# Fitting a minibinder to a KaiB family protein

How does a small protein grip a surface that is part grease and part polar? On this site, leucines, isoleucines and a phenylalanine sit beside threonines, arginines and loop backbone. A binder has to cover the nonpolar groups without leaving the polar ones short of hydrogen bonds.

The target is a circadian clock KaiB family protein from Aquisalimonas lutea, possibly a single domain of it.

Target sequence: MSQVQSANTTLTLFVTGRAPRSERARAHLHAILREIGRDVESVREIDLLQQPLLTIEYGIFATPALLREDTADSRTILYGDLSDNASLRRFLLESDQ

Starting 90-residue minibinder: MKISLAKAVIIILEVLQEVLGVNYEKALKEARKLAKKQKQYISEEQFEILARDWIEAFSSFLPDEKEAEKLEKEFFENAGKYLRDYLKKQ

The two are predicted to dock like this:
């Protein structure tokens, strides 16, 4: 059942290297994407240890952080290790409901 | 008590260089330019959370828990000093 045109949504996961919270967020995100039938490889991952200026440019004040961009001017961020499956699923599927 | 996000990142990078010897000179130069015009601010509590996320990327892989705690303590002592100095100048 297709609910949203996921091709129009950009997902970016901000991490700090291989910190435990970042590793958990990656795992939770990937598991949910597989569950809802979305391509794990479509998520852009940015390591802020390698590109620290992007913290400032994107306005990231905690990691891990999952950024969703539906249009050029539409941004929402979900902070934390993404362990709340219901919140993460809602975040990924929201906007058309 | 608020600090700009750009200044917060500068403090974290400077302390990572001091404590771990990693090289962020290029990023620091650019971050200082951004700090002149950046208007987003965070609280002291948000600063601590951000800084912890960054130091844990390094400390979580140390084999000795006491060494990890010592590294984190040194990191936060230095970061706290920079934060206090920044807040005095406001």
């Amino acid at each position: 059942m297709s609910q949203v045109q996921s091709a129009n949504t950009t997902l970016t996961l901000f991490v700090t290297g291989r910190a435990p919270r970042s590793e958990r967020a990656r795992a939770h995100l990937h598991a949910i994407l597989r569950e809802i039938g979305r391509d794990v490889e479509s998520v852009r991952e940015i390591d802020l240890l390698q590109q620290p200026l992007l913290t400032i440019e994107y306005g990231i004040f905690a990691t891990p952080a999952l950024l969703r961009e539906d249009t050029a001017d539409s941004r929402t961020i979900l902070y934390g290790d993404l362990s709340d499956n219901a919140s993460l699923r809602r975040f990924l599927l929201e906007s058309d409901q | 008590m608020k600090i700009s996000l750009a200044k917060a990142v500068i403090i974290i990078l400077e302390v990572l260089q001091e404590v771990l010897g990693v090289n962020y000179e290029k990023a620091l130069k650019e971050a200082r330019k951004l700090a002149k015009k950046q208007k987003q601010y965070i609280s002291e509590e948000q600063f601590e959370i951000l800084a912890r996320d960054w130091i844990e990327a390094f400390s979580s892989f140390l084999p000795d828990e006491k060494e990890a705690e010592k590294l984190e303590k040194e990191f936060f002592e230095n970061a706290g000093k920079y934060l206090r100095d920044y807040l005095k100048k406001q």

All structures and mutation effects here are computed predictions, not measurements. Each mutant is made from the running best and compared with it, and mutated positions always belong to the binder.

## 1. A31R/D53N

Predicted binding deteriorates sharply after A31R/D53N. In the starting design, A31 in helix 2 grazes target L53 and I56, while D53 in helix 3 hydrogen-bonds to target T16 and T63. The mutant cannot be placed reliably, and either the added bulk or the lost charge could be responsible.

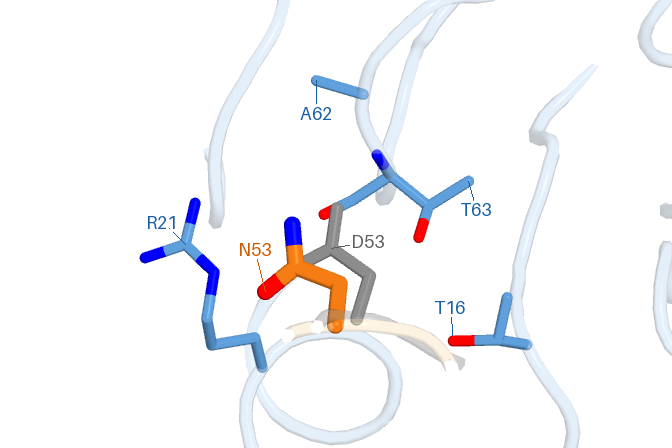
D53N laid onto the earlier design's pose, with the old side chain gray, the new one orange and target T16, R21, A62 and T63 blue. These views use one predicted model apiece and draw its polar contacts as dashes; the text counts only contacts that most of the models share.

## 2. D53S

The predicted affinity of D53S comes out about even with the running best. Serine loses the hydrogen bond to the target T63 side chain but keeps those involving backbone at T16 and T63. A negative charge appears dispensable here.

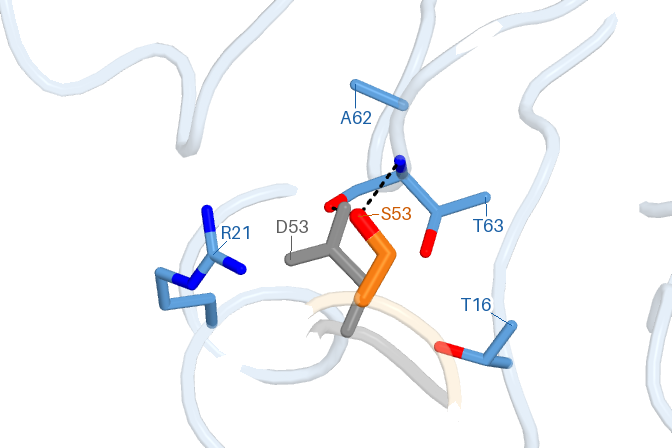
D53S with target T16, R21, A62 and T63.

## 3. L13W/Q40E

Introducing L13W/Q40E greatly decreases predicted affinity. In helix 1, L13 rests on target P52, and tryptophan reaches L53 too. Loop position 40 stays marginal. Elsewhere, hydrogen bonds to target L49 and T16 disappear, suggesting that one or both mutations shift the binder.

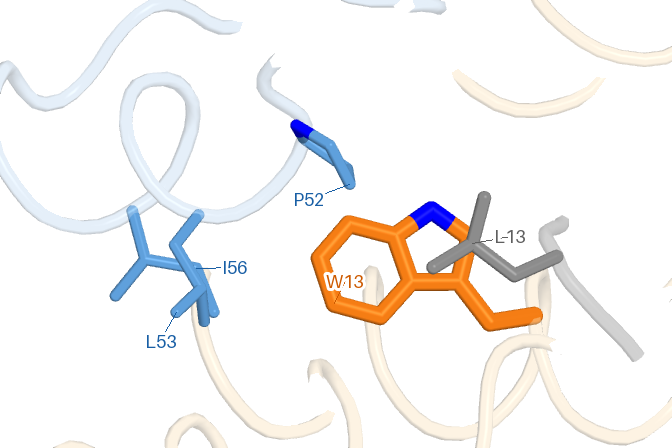
L13W with target P52, L53 and I56.

## 4. Q40M

Modelled binding remains comparable after Q40M. Glutamine only brushes target G59, whereas the greasier methionine lies against G59 and F61. Extra contact at this edge brings no clear benefit.

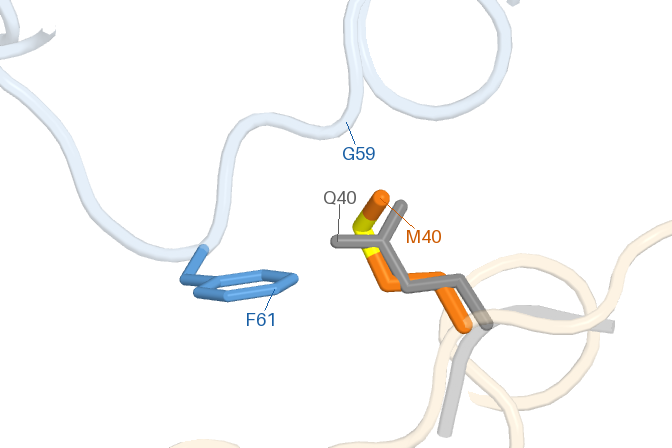
Q40M with target G59 and F61.

## 5. Y24H

The Y24H variant comes out far behind in predicted affinity. From its loop, tyrosine covers target P52 and hydrogen-bonds to the backbone of L49. Histidine holds neither contact, probably because it is too short to span the gap.

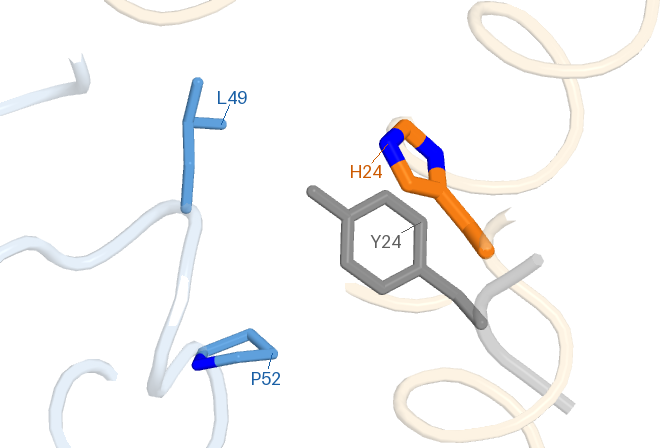
Y24H with target L49 and P52.

## 6. V9N

Introducing V9N cuts expected affinity steeply. Valine in helix 1 nestles against target T55 and I56, and with asparagine no dependable complex emerges. The likely cost is burying a polar amide against nonpolar atoms.

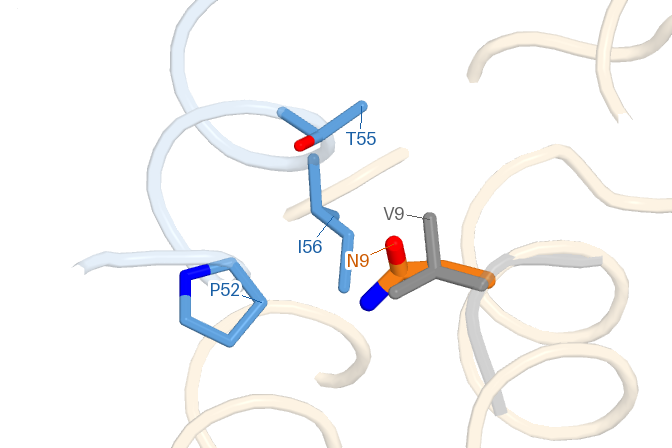
V9N laid onto the earlier design's pose, with target P52, T55 and I56.

## 7. D53K/F58E

Predicted binding worsens greatly after D53K/F58E, leaving the binder's position uncertain. Lysine reverses the charge near target R21, while glutamate replaces a helix 3 ring that covers target L49. Both look unfavorable, but their effects cannot be separated.

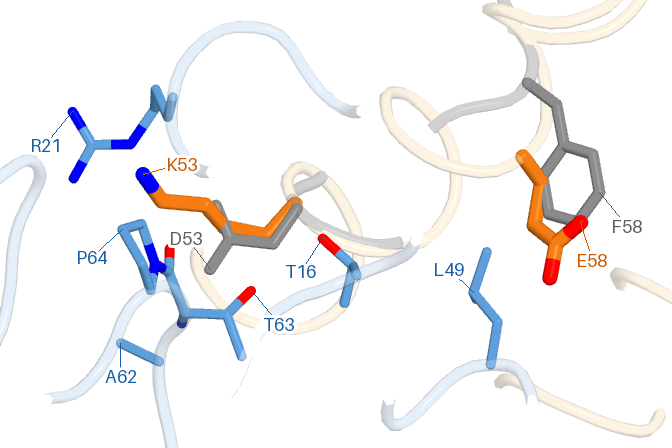
D53K/F58E laid onto the earlier design's pose, with target T16, R21, L49, A62, T63 and P64.

## 8. E30L/W54I

In modelled affinity, E30L/W54I falls far behind the running best. E30 in helix 2 leans on target L53, and W54 in helix 3 spreads across target T16, L48, L49, P52 and T55. The mutant has no trustworthy placement. Isoleucine may underfill the ring's space, though E30L could also contribute.

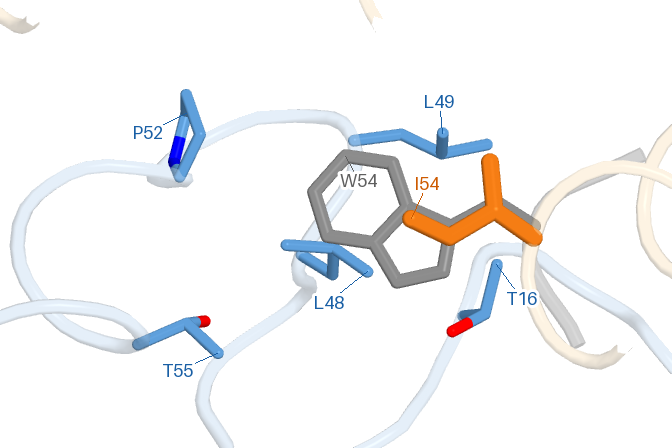
W54I with target T16, L48, L49, P52 and T55.

## 9. V9Y/W54T

Introducing V9Y/W54T strongly lowers predicted affinity. Tyrosine extends to target L48 and hydrogen-bonds to the I60 backbone, but threonine retains only T16 from the tryptophan's broad footprint. Binder Y24 also lets go. The new contacts apparently cannot offset these losses.

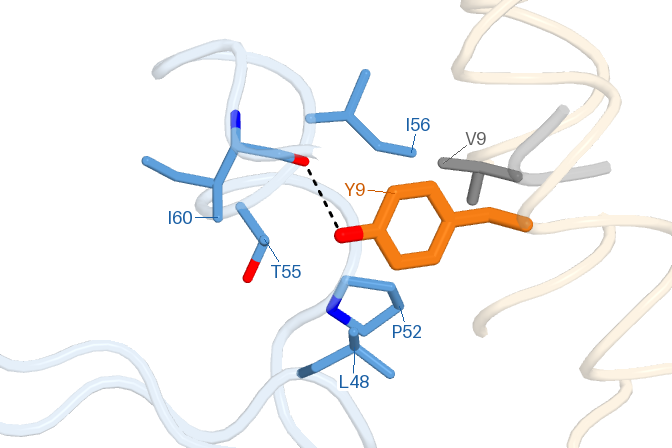
V9Y with target L48, P52, T55, I56 and I60.

## 10. E30G

Computed binding deteriorates badly after E30G. Glycine gives up most of the contact with target L53, and binder Y24 loses its hold on target L49 and P52. Glutamate's carbon stem may serve as a prop, or glycine may loosen helix 2.

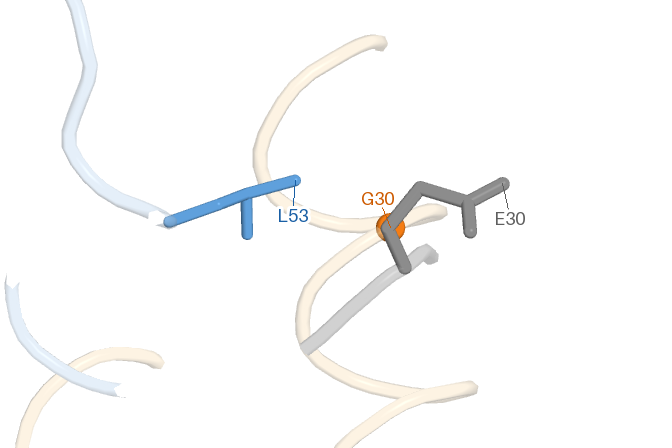
E30G with target L53.

## 11. F61V

The F61V variant roughly matches the running best in predicted affinity. The binder's phenylalanine in helix 3 lies against target R18, while valine makes no lasting contact. The ring seems to contribute little.

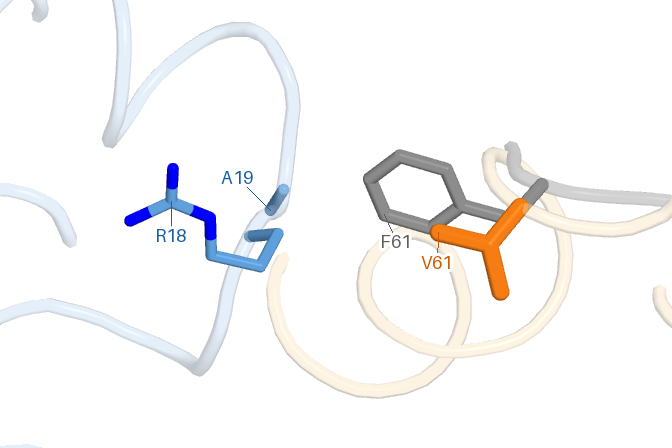
F61V with target R18 and A19.

## 12. D53I/F61W

Introducing D53I/F61W decreases modelled affinity by a wide margin. Tryptophan keeps the contact with target R18. Isoleucine touches target T16 and A62, but the hydrogen bonds at position 53 vanish, as does the one from binder Y24. Lost polar pairing is a plausible cause, though neither mutation is tested alone.

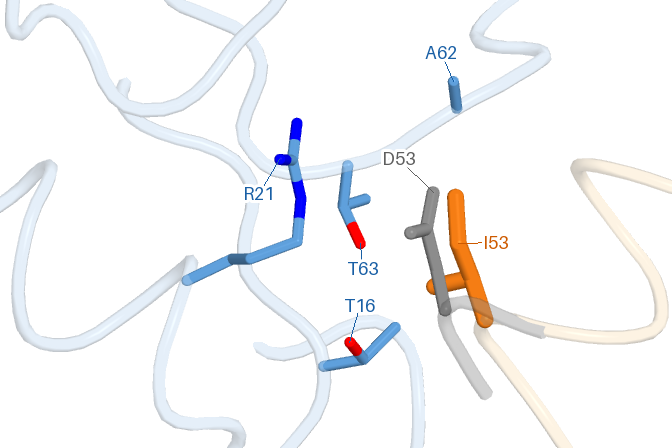
D53I with target T16, R21, A62 and T63.

## 13. A31G

Expected binding stays about the same after A31G. Alanine only skims target L53 and I56, so there is little to lose. Glycine still skims L53, and binder L34 now meets that leucine too.

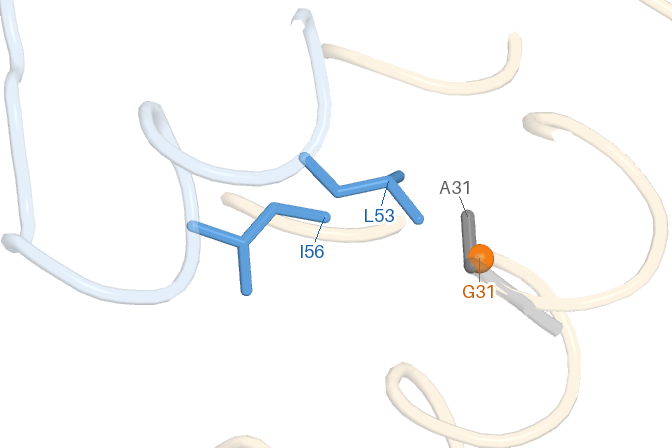
A31G with target L53 and I56.

## 14. V9L

The predicted affinity of V9L comes out about even. Leucine keeps target I56 and trades T55 for P52, while binder L5 picks up T55. Given the asparagine result, nonpolar character seems to matter more here than exact shape.

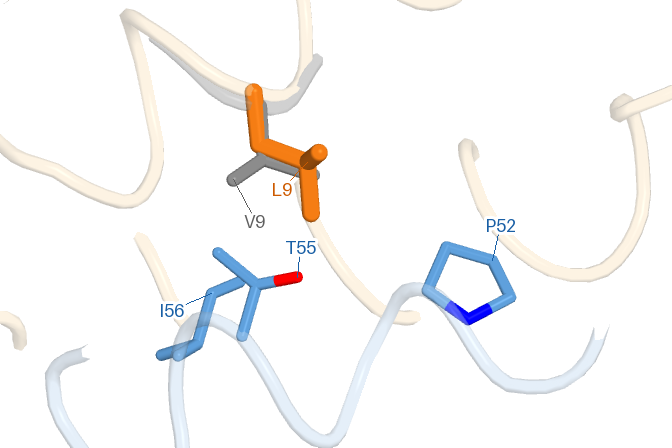
V9L with target P52, T55 and I56.

## 15. A57V

Introducing A57V drastically reduces predicted affinity. Alanine in helix 3 fits against target T16 and L49, and the valine mutant finds no convincing way to dock. A branched side chain probably needs more room than this spot offers.

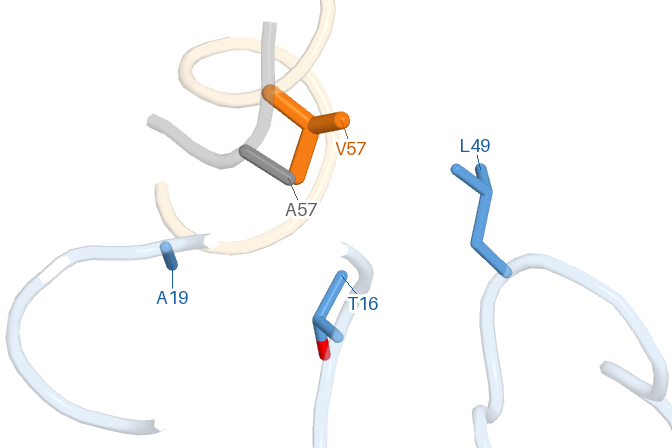
A57V with target T16, A19 and L49.

## 16. W54F

Predicted binding improves after W54F, and this mutant becomes the running best. Phenylalanine keeps target T16, L48 and L49 but releases P52 and T55. Binder L50 now reaches target T55, while binder D53 loses its bond to the target T63 side chain. A smaller ring may seat helix 3 more comfortably while still covering the leucines.

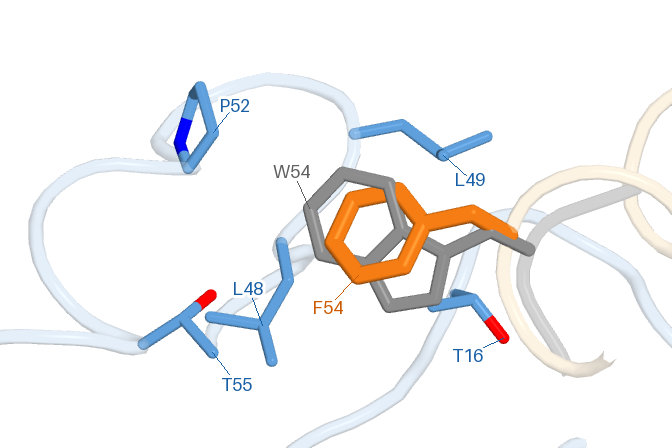
W54F with target T16, L48, L49, P52 and T55.

## 17. F61E

Added to W54F, F61E comes out ahead in predicted affinity and is carried forward. Glutamate touches target R18 only lightly, less than the ring did, so contacts do not explain the gain. Longer-range attraction to the arginine might, consistent with uncharged valine bringing no benefit.

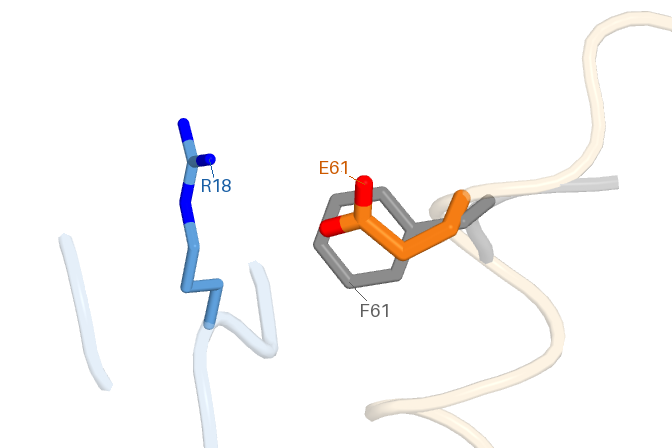
F61E with target R18.

## 18. M1S/A57G

Introducing M1S/A57G increases predicted affinity, and both mutations are kept. Position 1 makes no stable target contact before or after. Glycine sits lightly by target T16, R18, A19 and L49. Binder E61 now settles against target R18, while binder S60 leaves target P20. Removing the methyl may let helix 3 approach more closely, in keeping with the valine result, but M1S could share the credit.

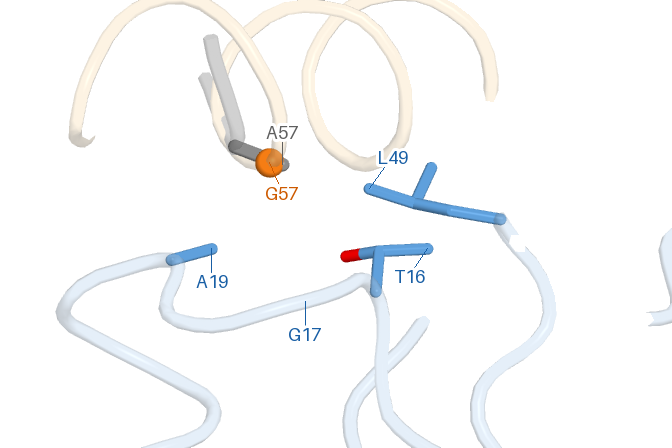
A57G with target T16, G17, A19 and L49.

## The final design

The best design overall is M1S/W54F/A57G/F61E. It is predicted to bind far better than the start, with a confidently modelled interface.

Final sequence: SKISLAKAVIIILEVLQEVLGVNYEKALKEARKLAKKQKQYISEEQFEILARDFIEGFSSELPDEKEAEKLEKEFFENAGKYLRDYLKKQ

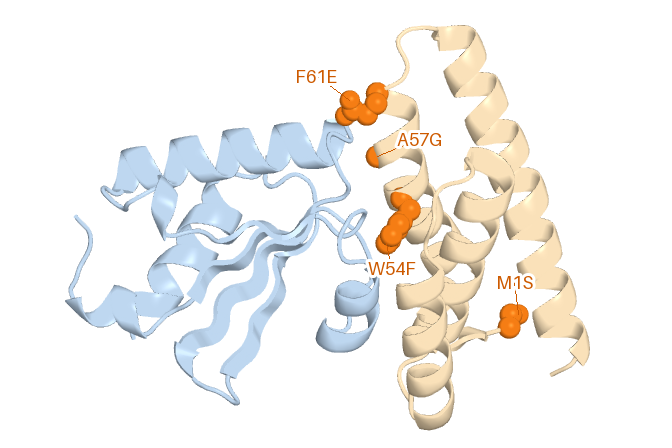
The final complex, with the target pale blue, the binder pale orange and side chains that differ from the start as orange spheres.

## What this target wants

The predictions favor nonpolar cover for the target's P52–I56 stretch, supplied by binder L5, A6, V9, L13 and L34, with valine or leucine acceptable at position 9. They also favor keeping binder Y24 for target P52 and the L49 backbone, and binder E30 against target L53.

On helix 3, the preferred arrangement puts phenylalanine at 54 over target L48 and L49, beside binder F58, with a tiny residue at 57. Position 53 suits a small hydrogen-bonding residue, aspartate or serine, facing target T16 and T63. In the final model, the aspartate also forms a salt bridge with target R21. Glutamate is favored at 61 near target R18, whose backbone hydrogen-bonds to binder S60.

The clearest things to avoid are asparagine at 9, histidine at 24, glycine at 30 and valine at 57. Non-aromatic residues at 54 and lysine, isoleucine or asparagine at 53 are also suspect, although they appear only in double mutants.